Student: What part of Snakin-2, a plant antimicrobial peptide, does this antibody Fv cover?

Target: MQVNSNQAASYVPGNNIDCGGACHARCSLSSRPRLCKRACGSCCARCKCVPQGTSGNLDTCPCYATLTTRGGRRKCP

Starting design: VH: QVQLKESGPGLVQPSQTLSLTCTVSGFSLTSDSVNWVRQATGRGLEWMGGVYRDGNTYYNSALKSRLTITRDTSKSQVFLKMHSLQSEDTATYYCARFEIPEDDDEPARDAWGQGTTVTVSS VL: DIQMTQSPASLSASLGETVTIECRASEDIFDQLAWYQQKPGKSPQLLIYNADNLETGVPSRFSGSGSGTQYSLKINSLQSEDVASYFCQHAFFPRYTFGGGTKLELK

Computed backbone of the complex, before any changes:
């Protein structure tokens, strides 16, 4: 039995994104999953987009890629 | 030292427009958000709306139709205008900074004014 | 808009007791929840942010917990200076809704 790999095209912003599910997936390898999910959730609510995978793919979500904390660090994991 | 101070009329007639000013010091309005919160005597806190550090404004949906928040960053002032006042708008009005960080390594930047009491006469 | 339901509305307890105040959000707020203390005639003061982070200067007898839609504030070993009203607030951008409050009194 094979689990089909998902080769989705670029993630489309503005759909009815499930931020809980998307951020669970995005943060699944984080060493600090609560912190990751808080930041991801905030970014998802603002951008309506979360890059696929546990890292990278930021070019698919320009809003998500550009948000910064007050201190100038990248906000979104 | 961070301070926020509310000013405006204490007594207003029904159907009139409320105009309040929040004067801040110790931080820049382009660095931190400022919010308006009100509290009727013996009641809970109601977030009314705020201006984010980038200049965008956000409102409580129940108040949005009659509420406008603006700012003058050069004067370190945030303004609240609320139209069509009624007796249930009688409350203490606060301006406050709610800079709750997403990162556990940063402290919160929470600060509140003393509040100003506004009475809408019947 | 996200609704915040806080319980109980009022609470009486004795010195030294442990009390718990509950807060429920109508949707996931990703642990972006704050607790405030307000004493009569004073502005609210932040106690807890991001569900369980203690604000600087707040006694360690205060603690927060929860995730998703359910959150709690716990006060261990109640002191007389803890007599106040307590409010939860979601800080989930772009809106900030408060719970209805809990008035804490000493027996």

Tutor: It covers a strongly basic surface. R34, R38 and R46 project from helices, while R32, R70, R73 and K75 lie in loops. Among them sit small helical residues such as G20, G41 and A45. Target residues carry no prefix here, and H: and L: mark the binder's heavy and light chains, each numbered sequentially. All structures and effects on binding are computed, not measured, and may be mistaken.

Student: Each variant is compared with the best design so far, the reference. What does H:D105E do?

Tutor: Predicted binding is essentially unchanged, so the starting design remains the reference. Aspartate and glutamate alike only graze the target's R32 from this spot in CDR-H3.

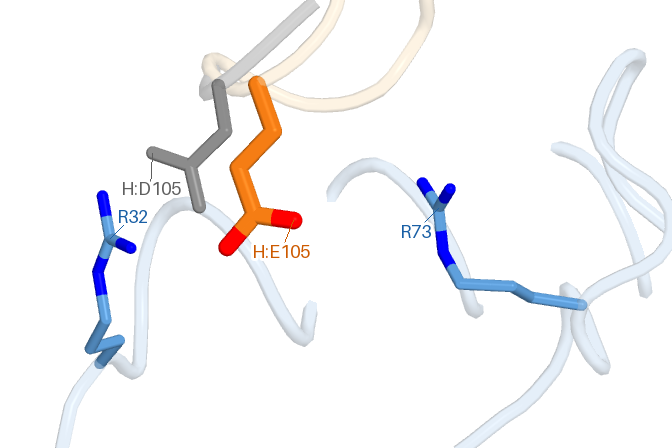
H:D105E near the target's R32 and R73, with the old side chain gray, the new one orange and target residues blue. In every panel, a dashed line is a polar contact in that particular model; the text follows the consensus of the predictions, so the two can differ.

Student: And L:Q32R, in CDR-L1?

Tutor: It comes out ahead in the prediction and becomes the reference. Glutamine lies against R38 and hydrogen-bonds to its backbone; arginine keeps only the packing. Meanwhile H:E102 gains packing and a backbone hydrogen bond with R38. That may be the benefit, since charge alone would argue against adding arginine here.

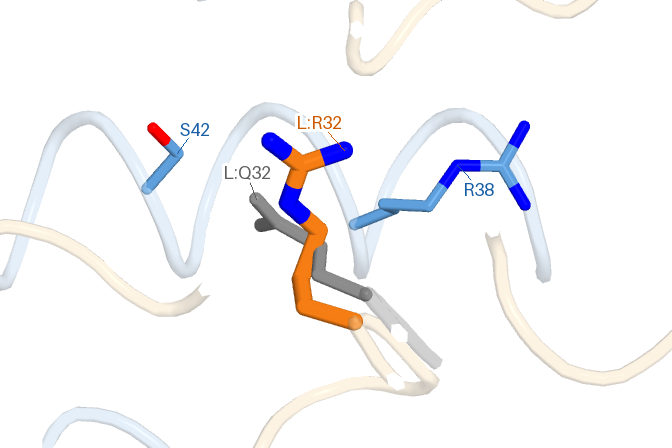
L:Q32R with the target's R38 and S42.

Student: How does L:P94F fare?

Tutor: Predicted binding is weaker. The CDR-L3 proline has no lasting contact, and phenylalanine merely brushes R46, while H:E102 loses its packing on A39 and S42. Proline may be holding the loop in a useful shape.

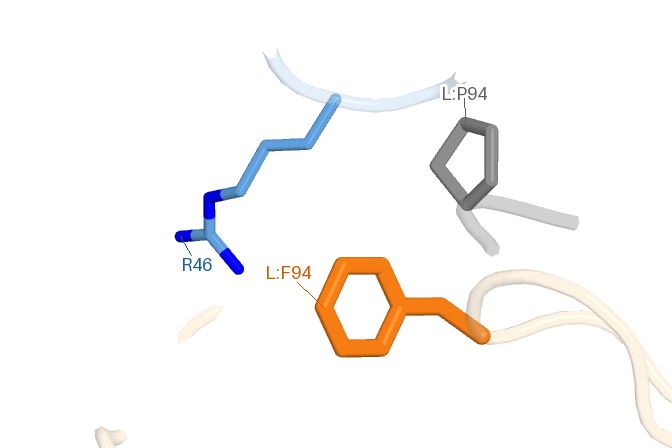
L:P94F beside the target's R46.

Student: What about H:E102Y, in CDR-H3?

Tutor: That is a large predicted loss. The glutamate forms a salt bridge with K75, hydrogen-bonds to S42 and, through the backbone, to R38, and packs against all three plus A39. With tyrosine, the model cannot place the binder reliably. A bulky, neutral ring presumably suits this polar site poorly.

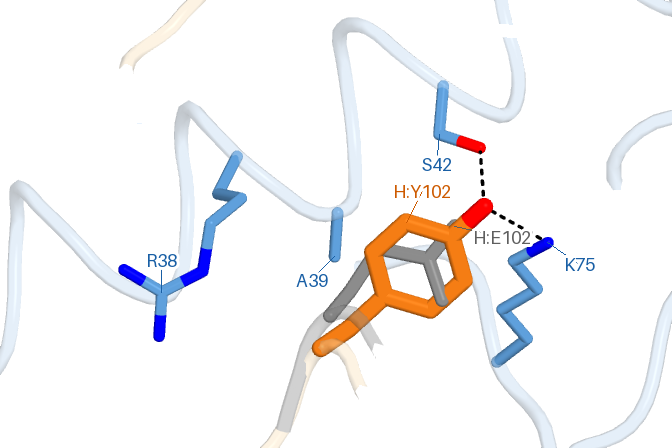
H:E102Y with the target's R38, A39, S42 and K75.

Student: And H:E102D, at the same position?

Tutor: Predicted affinity falls, though less steeply. Aspartate retains the K75 salt bridge, the R38 hydrogen bond and contact with A39, but loses S42 and the packing on R38 and K75. It is one carbon shorter, which suggests that reach matters as well as charge.

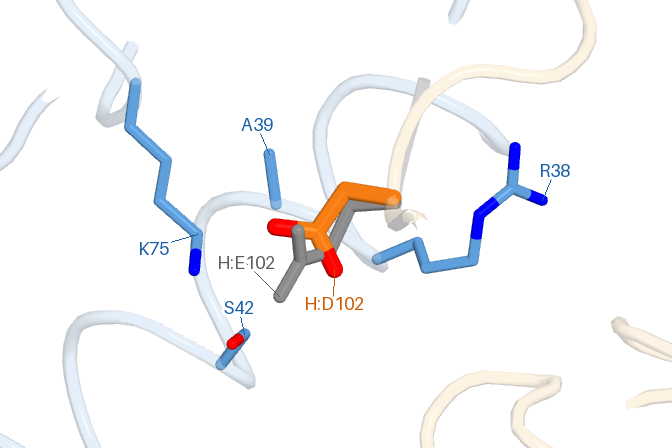
H:E102D with the target's R38, A39, S42 and K75.

Student: What happens with H:E99D?

Tutor: The prediction hardly moves, and the reference stays. Aspartate forms a salt bridge with R70 where this CDR-H3 glutamate has no regular partner. An exposed ion pair can cost about as much in lost hydration as it returns, which may apply here.

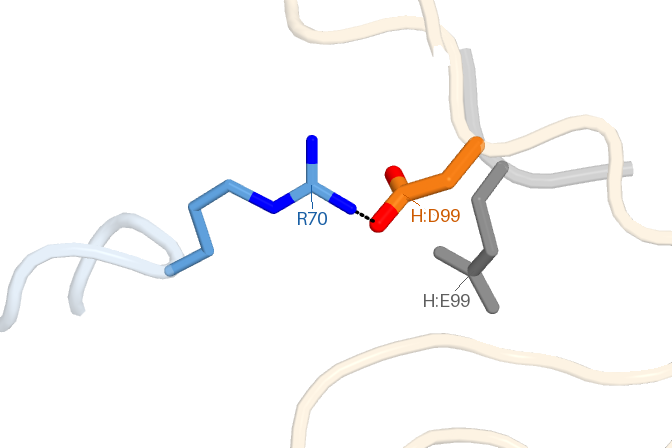
H:E99D near the target's R70.

Student: Where does L:N50L land?

Tutor: Behind the reference in the prediction. The CDR-L2 asparagine rests against R38, whereas leucine scarcely reaches it. H:E102 also loses its hydrogen bond to R38, and new salt bridges elsewhere do not compensate. A small polar side chain seems to fit better beside this arginine.

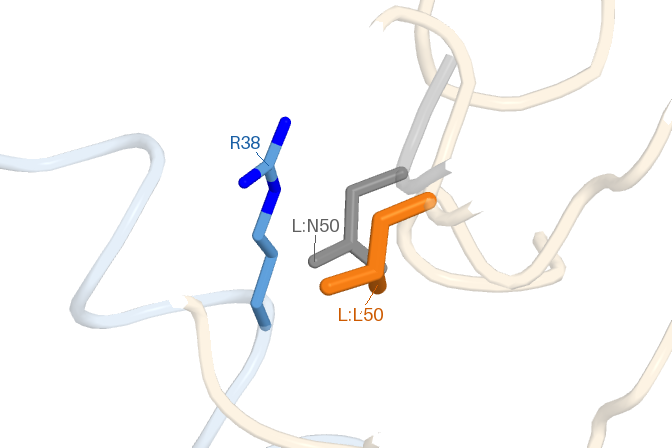
L:N50L beside the target's R38.

Student: What is the effect of H:D32L, in CDR-H1?

Tutor: Predicted binding is reduced. Aspartate pairs with R70, while leucine has no charge to offer and makes no stable contact. H:E106 picks up a salt bridge to R70, but that is apparently no substitute.

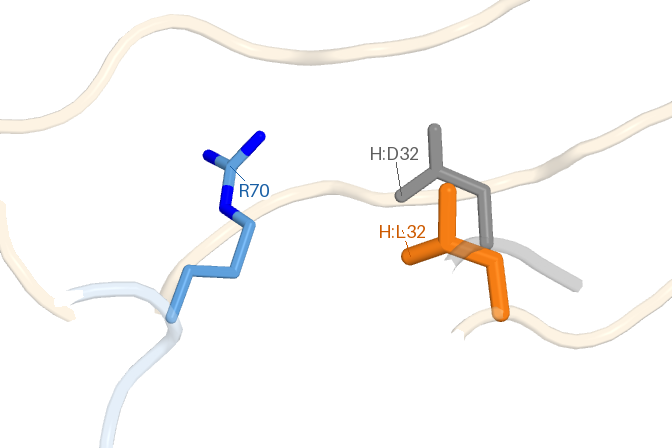
H:D32L near the target's R70.

Student: And H:Y52E, in CDR-H2?

Tutor: Predicted affinity rises, and this mutation joins L:Q32R in the reference. Tyrosine packs against R46, whereas glutamate forms a salt bridge with it. H:D54 gives up its own bridge to R46, so position 52 may simply be the better place for that arginine's partner. H:R53 also loses a close approach to the like-charged K75.

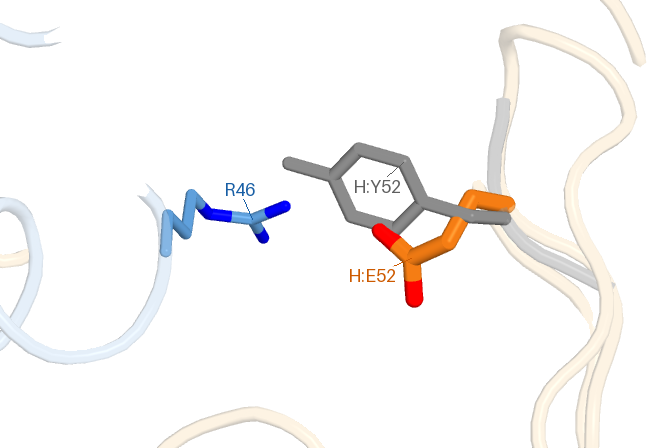
H:Y52E with the target's R46, the old binder laid onto the new pose.

Student: How about H:S31Q?

Tutor: Predicted binding is about the same, so it is not kept. The CDR-H1 serine has a backbone hydrogen bond with R70, and glutamine makes only glancing contact. That bond seems to contribute little.

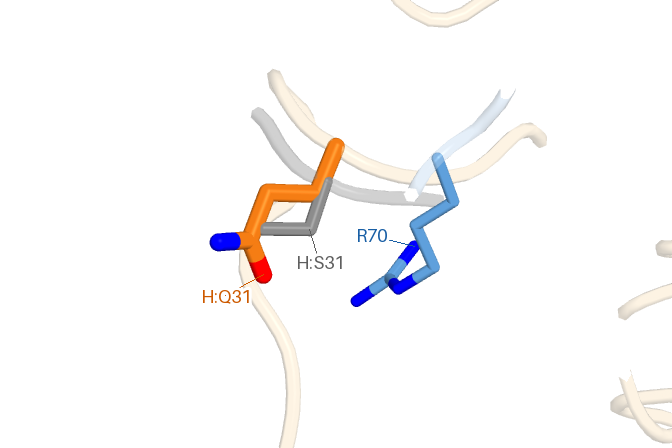
H:S31Q beside the target's R70.

Student: What does L:D31Q do?

Tutor: It gives a predicted loss. In CDR-L1, aspartate's salt bridge to R34 becomes a neutral hydrogen bond, with some added packing on R38. CDR-H3 contacts rearrange too, but the simplest inference is that R34 prefers a charged partner.

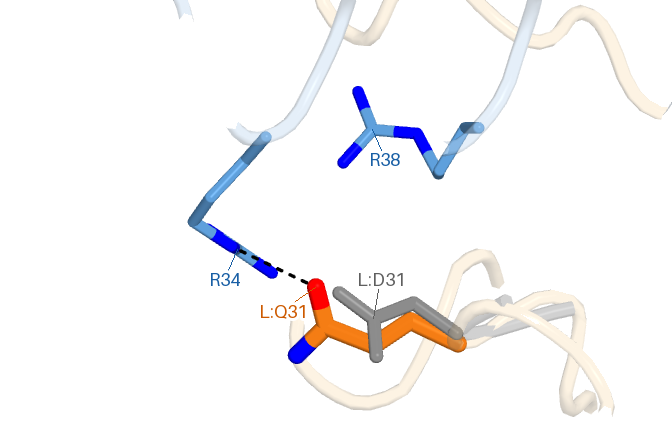
L:D31Q with the target's R34 and R38.

Student: And its neighbour, with L:F30I?

Tutor: That variant comes out behind in the prediction. Phenylalanine lies across C19, G20 and G41; isoleucine keeps the first two but trades G41 for K37. The binder shifts, and H:D103 loses its bridge to R73. Glycines leave the helix backbone exposed, and a flat ring probably covers it better than a branched chain.

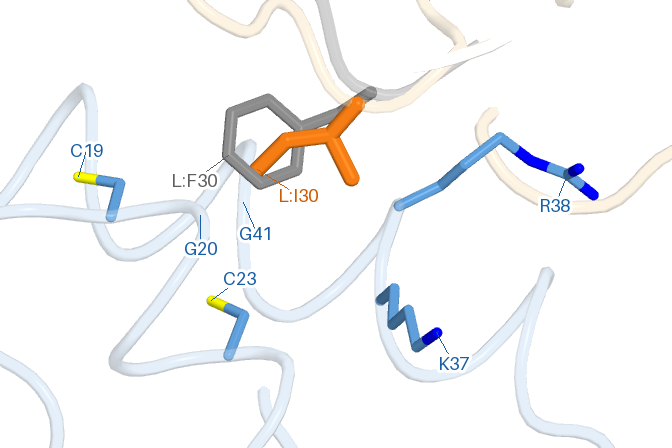
L:F30I with the target's C19, G20, C23, K37, R38 and G41.

Student: What comes of H:R109D, in CDR-H3?

Tutor: There is no clear predicted change, and the reference stands. Arginine sits against the like-charged R70, and aspartate turns that into a salt bridge. However, H:R97 now comes close to R70, and H:E106 loses hydrogen bonds to the backbone of R70 and G71. These effects may cancel.

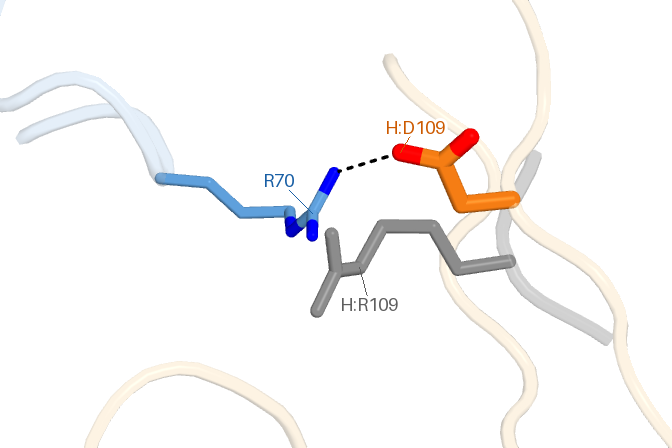
H:R109D beside the target's R70.

Student: How does H:Y59A compare?

Tutor: It is level with the reference in the prediction and is set aside. Neither tyrosine nor alanine holds a contact with the target from this CDR-H2 position, so the ring appears dispensable for the interface.

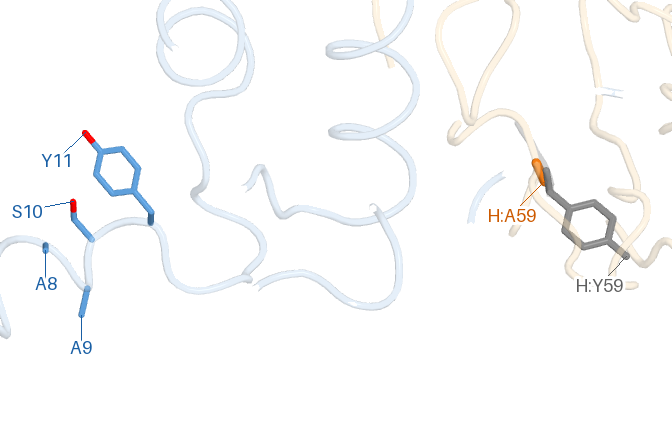
H:Y59A with the target's A8, A9, S10 and Y11.

Student: And L:F92P, in CDR-L3?

Tutor: Predicted binding is far weaker. Phenylalanine packs on G41 and A45, while proline keeps neither contact. The binder moves, and H:E102 loses its packing on S42 and K75. Besides withdrawing from the helix, proline restricts the backbone and may distort the loop.

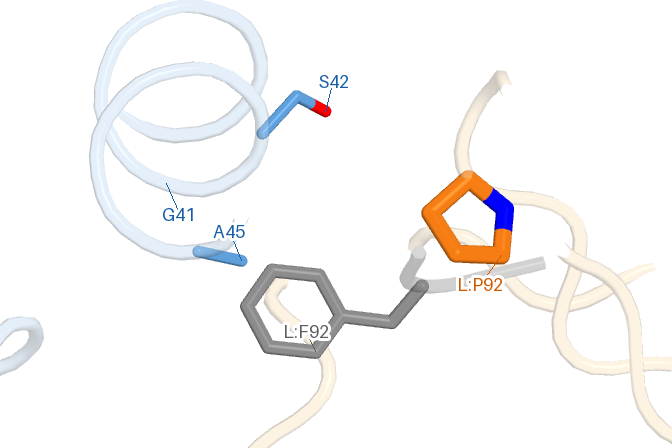
L:F92P with the target's G41, S42 and A45.

Student: What about H:D110F?

Tutor: Predicted affinity holds steady, and the reference is unaltered. This position at the end of CDR-H3 does not engage the target with either side chain, which likely explains why so drastic a swap matters so little.

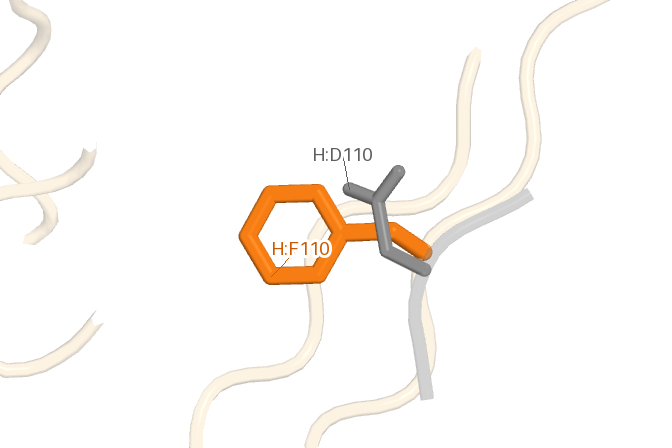
H:D110F, with no target residue close enough to be drawn.

Student: And H:T57L?

Tutor: It makes no real difference to the prediction and is not carried forward. Neither threonine nor leucine settles against the target from here in CDR-H2, so the extra hydrophobic surface has nothing consistent to cover.

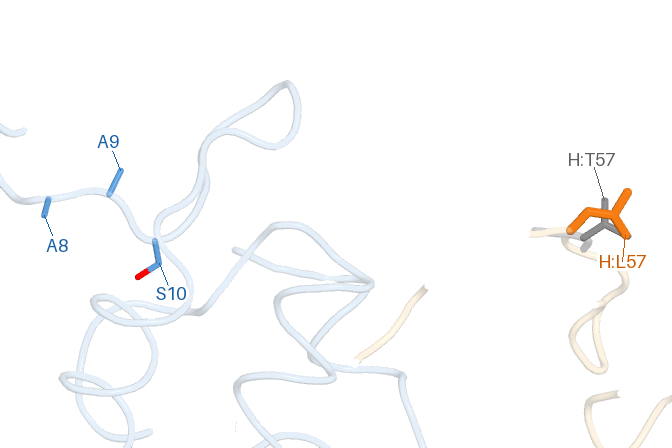
H:T57L with the target's A8, A9 and S10.

Student: How does L:F92L fare?

Tutor: Predicted binding is improved, making this the reference. Leucine keeps phenylalanine's contact with A45 but not G41, and L:F93 also comes off A45. These losses do not explain the gain. Taken with the proline result, they suggest that touching A45 from position 92 matters more than touching G41, and that leucine may fit more comfortably.

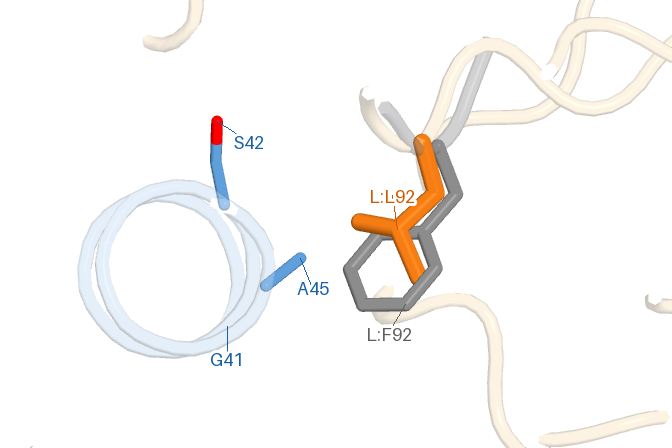
L:F92L with the target's G41, S42 and A45.

Student: Which design is best overall?

Tutor: The one combining L:Q32R, H:Y52E and L:F92L. Its predicted binding is much stronger than that of the starting design, and its interface is modelled with confidence.

Final design: VH: QVQLKESGPGLVQPSQTLSLTCTVSGFSLTSDSVNWVRQATGRGLEWMGGVERDGNTYYNSALKSRLTITRDTSKSQVFLKMHSLQSEDTATYYCARFEIPEDDDEPARDAWGQGTTVTVSS VL: DIQMTQSPASLSASLGETVTIECRASEDIFDRLAWYQQKPGKSPQLLIYNADNLETGVPSRFSGSGSGTQYSLKINSLQSEDVASYFCQHALFPRYTFGGGTKLELK

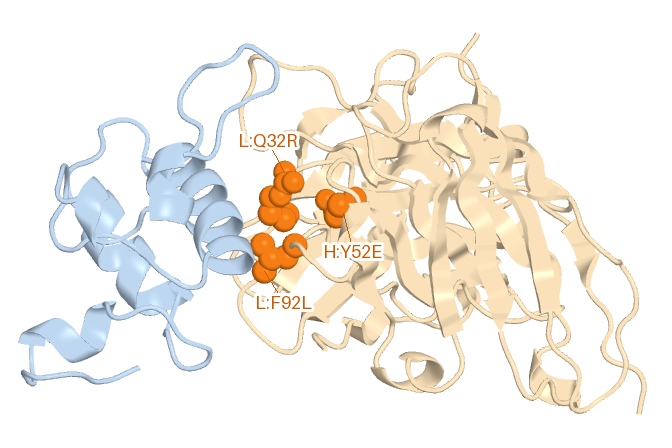
The whole final complex, with the target pale blue, the binder pale orange and side chains that differ from the start as orange spheres.

Student: So what does this target want from a binder?

Tutor: The predictions favor well-placed acids facing its basic residues: glutamate at H:102, long enough to reach both S42 and K75, glutamate at H:52 for R46, and aspartates at H:32 for R70 and L:31 for R34. H:D103, H:D104 and L:D52 add further salt bridges, though no variant tests them. Around R38, the preferences are asparagine at L:50 and, despite its charge, arginine at L:32.

The small helical residues call for nonpolar cover: a flat ring at L:30 over C19, G20 and G41, and leucine at L:92 against A45. The predictions argue against neutralizing the key acids, shortening H:E102, introducing proline at L:92 or replacing it with a bulky ring at L:94. Extra salt bridges to R70 bring no clear predicted gain, and neither do mutations at positions that stay off the target.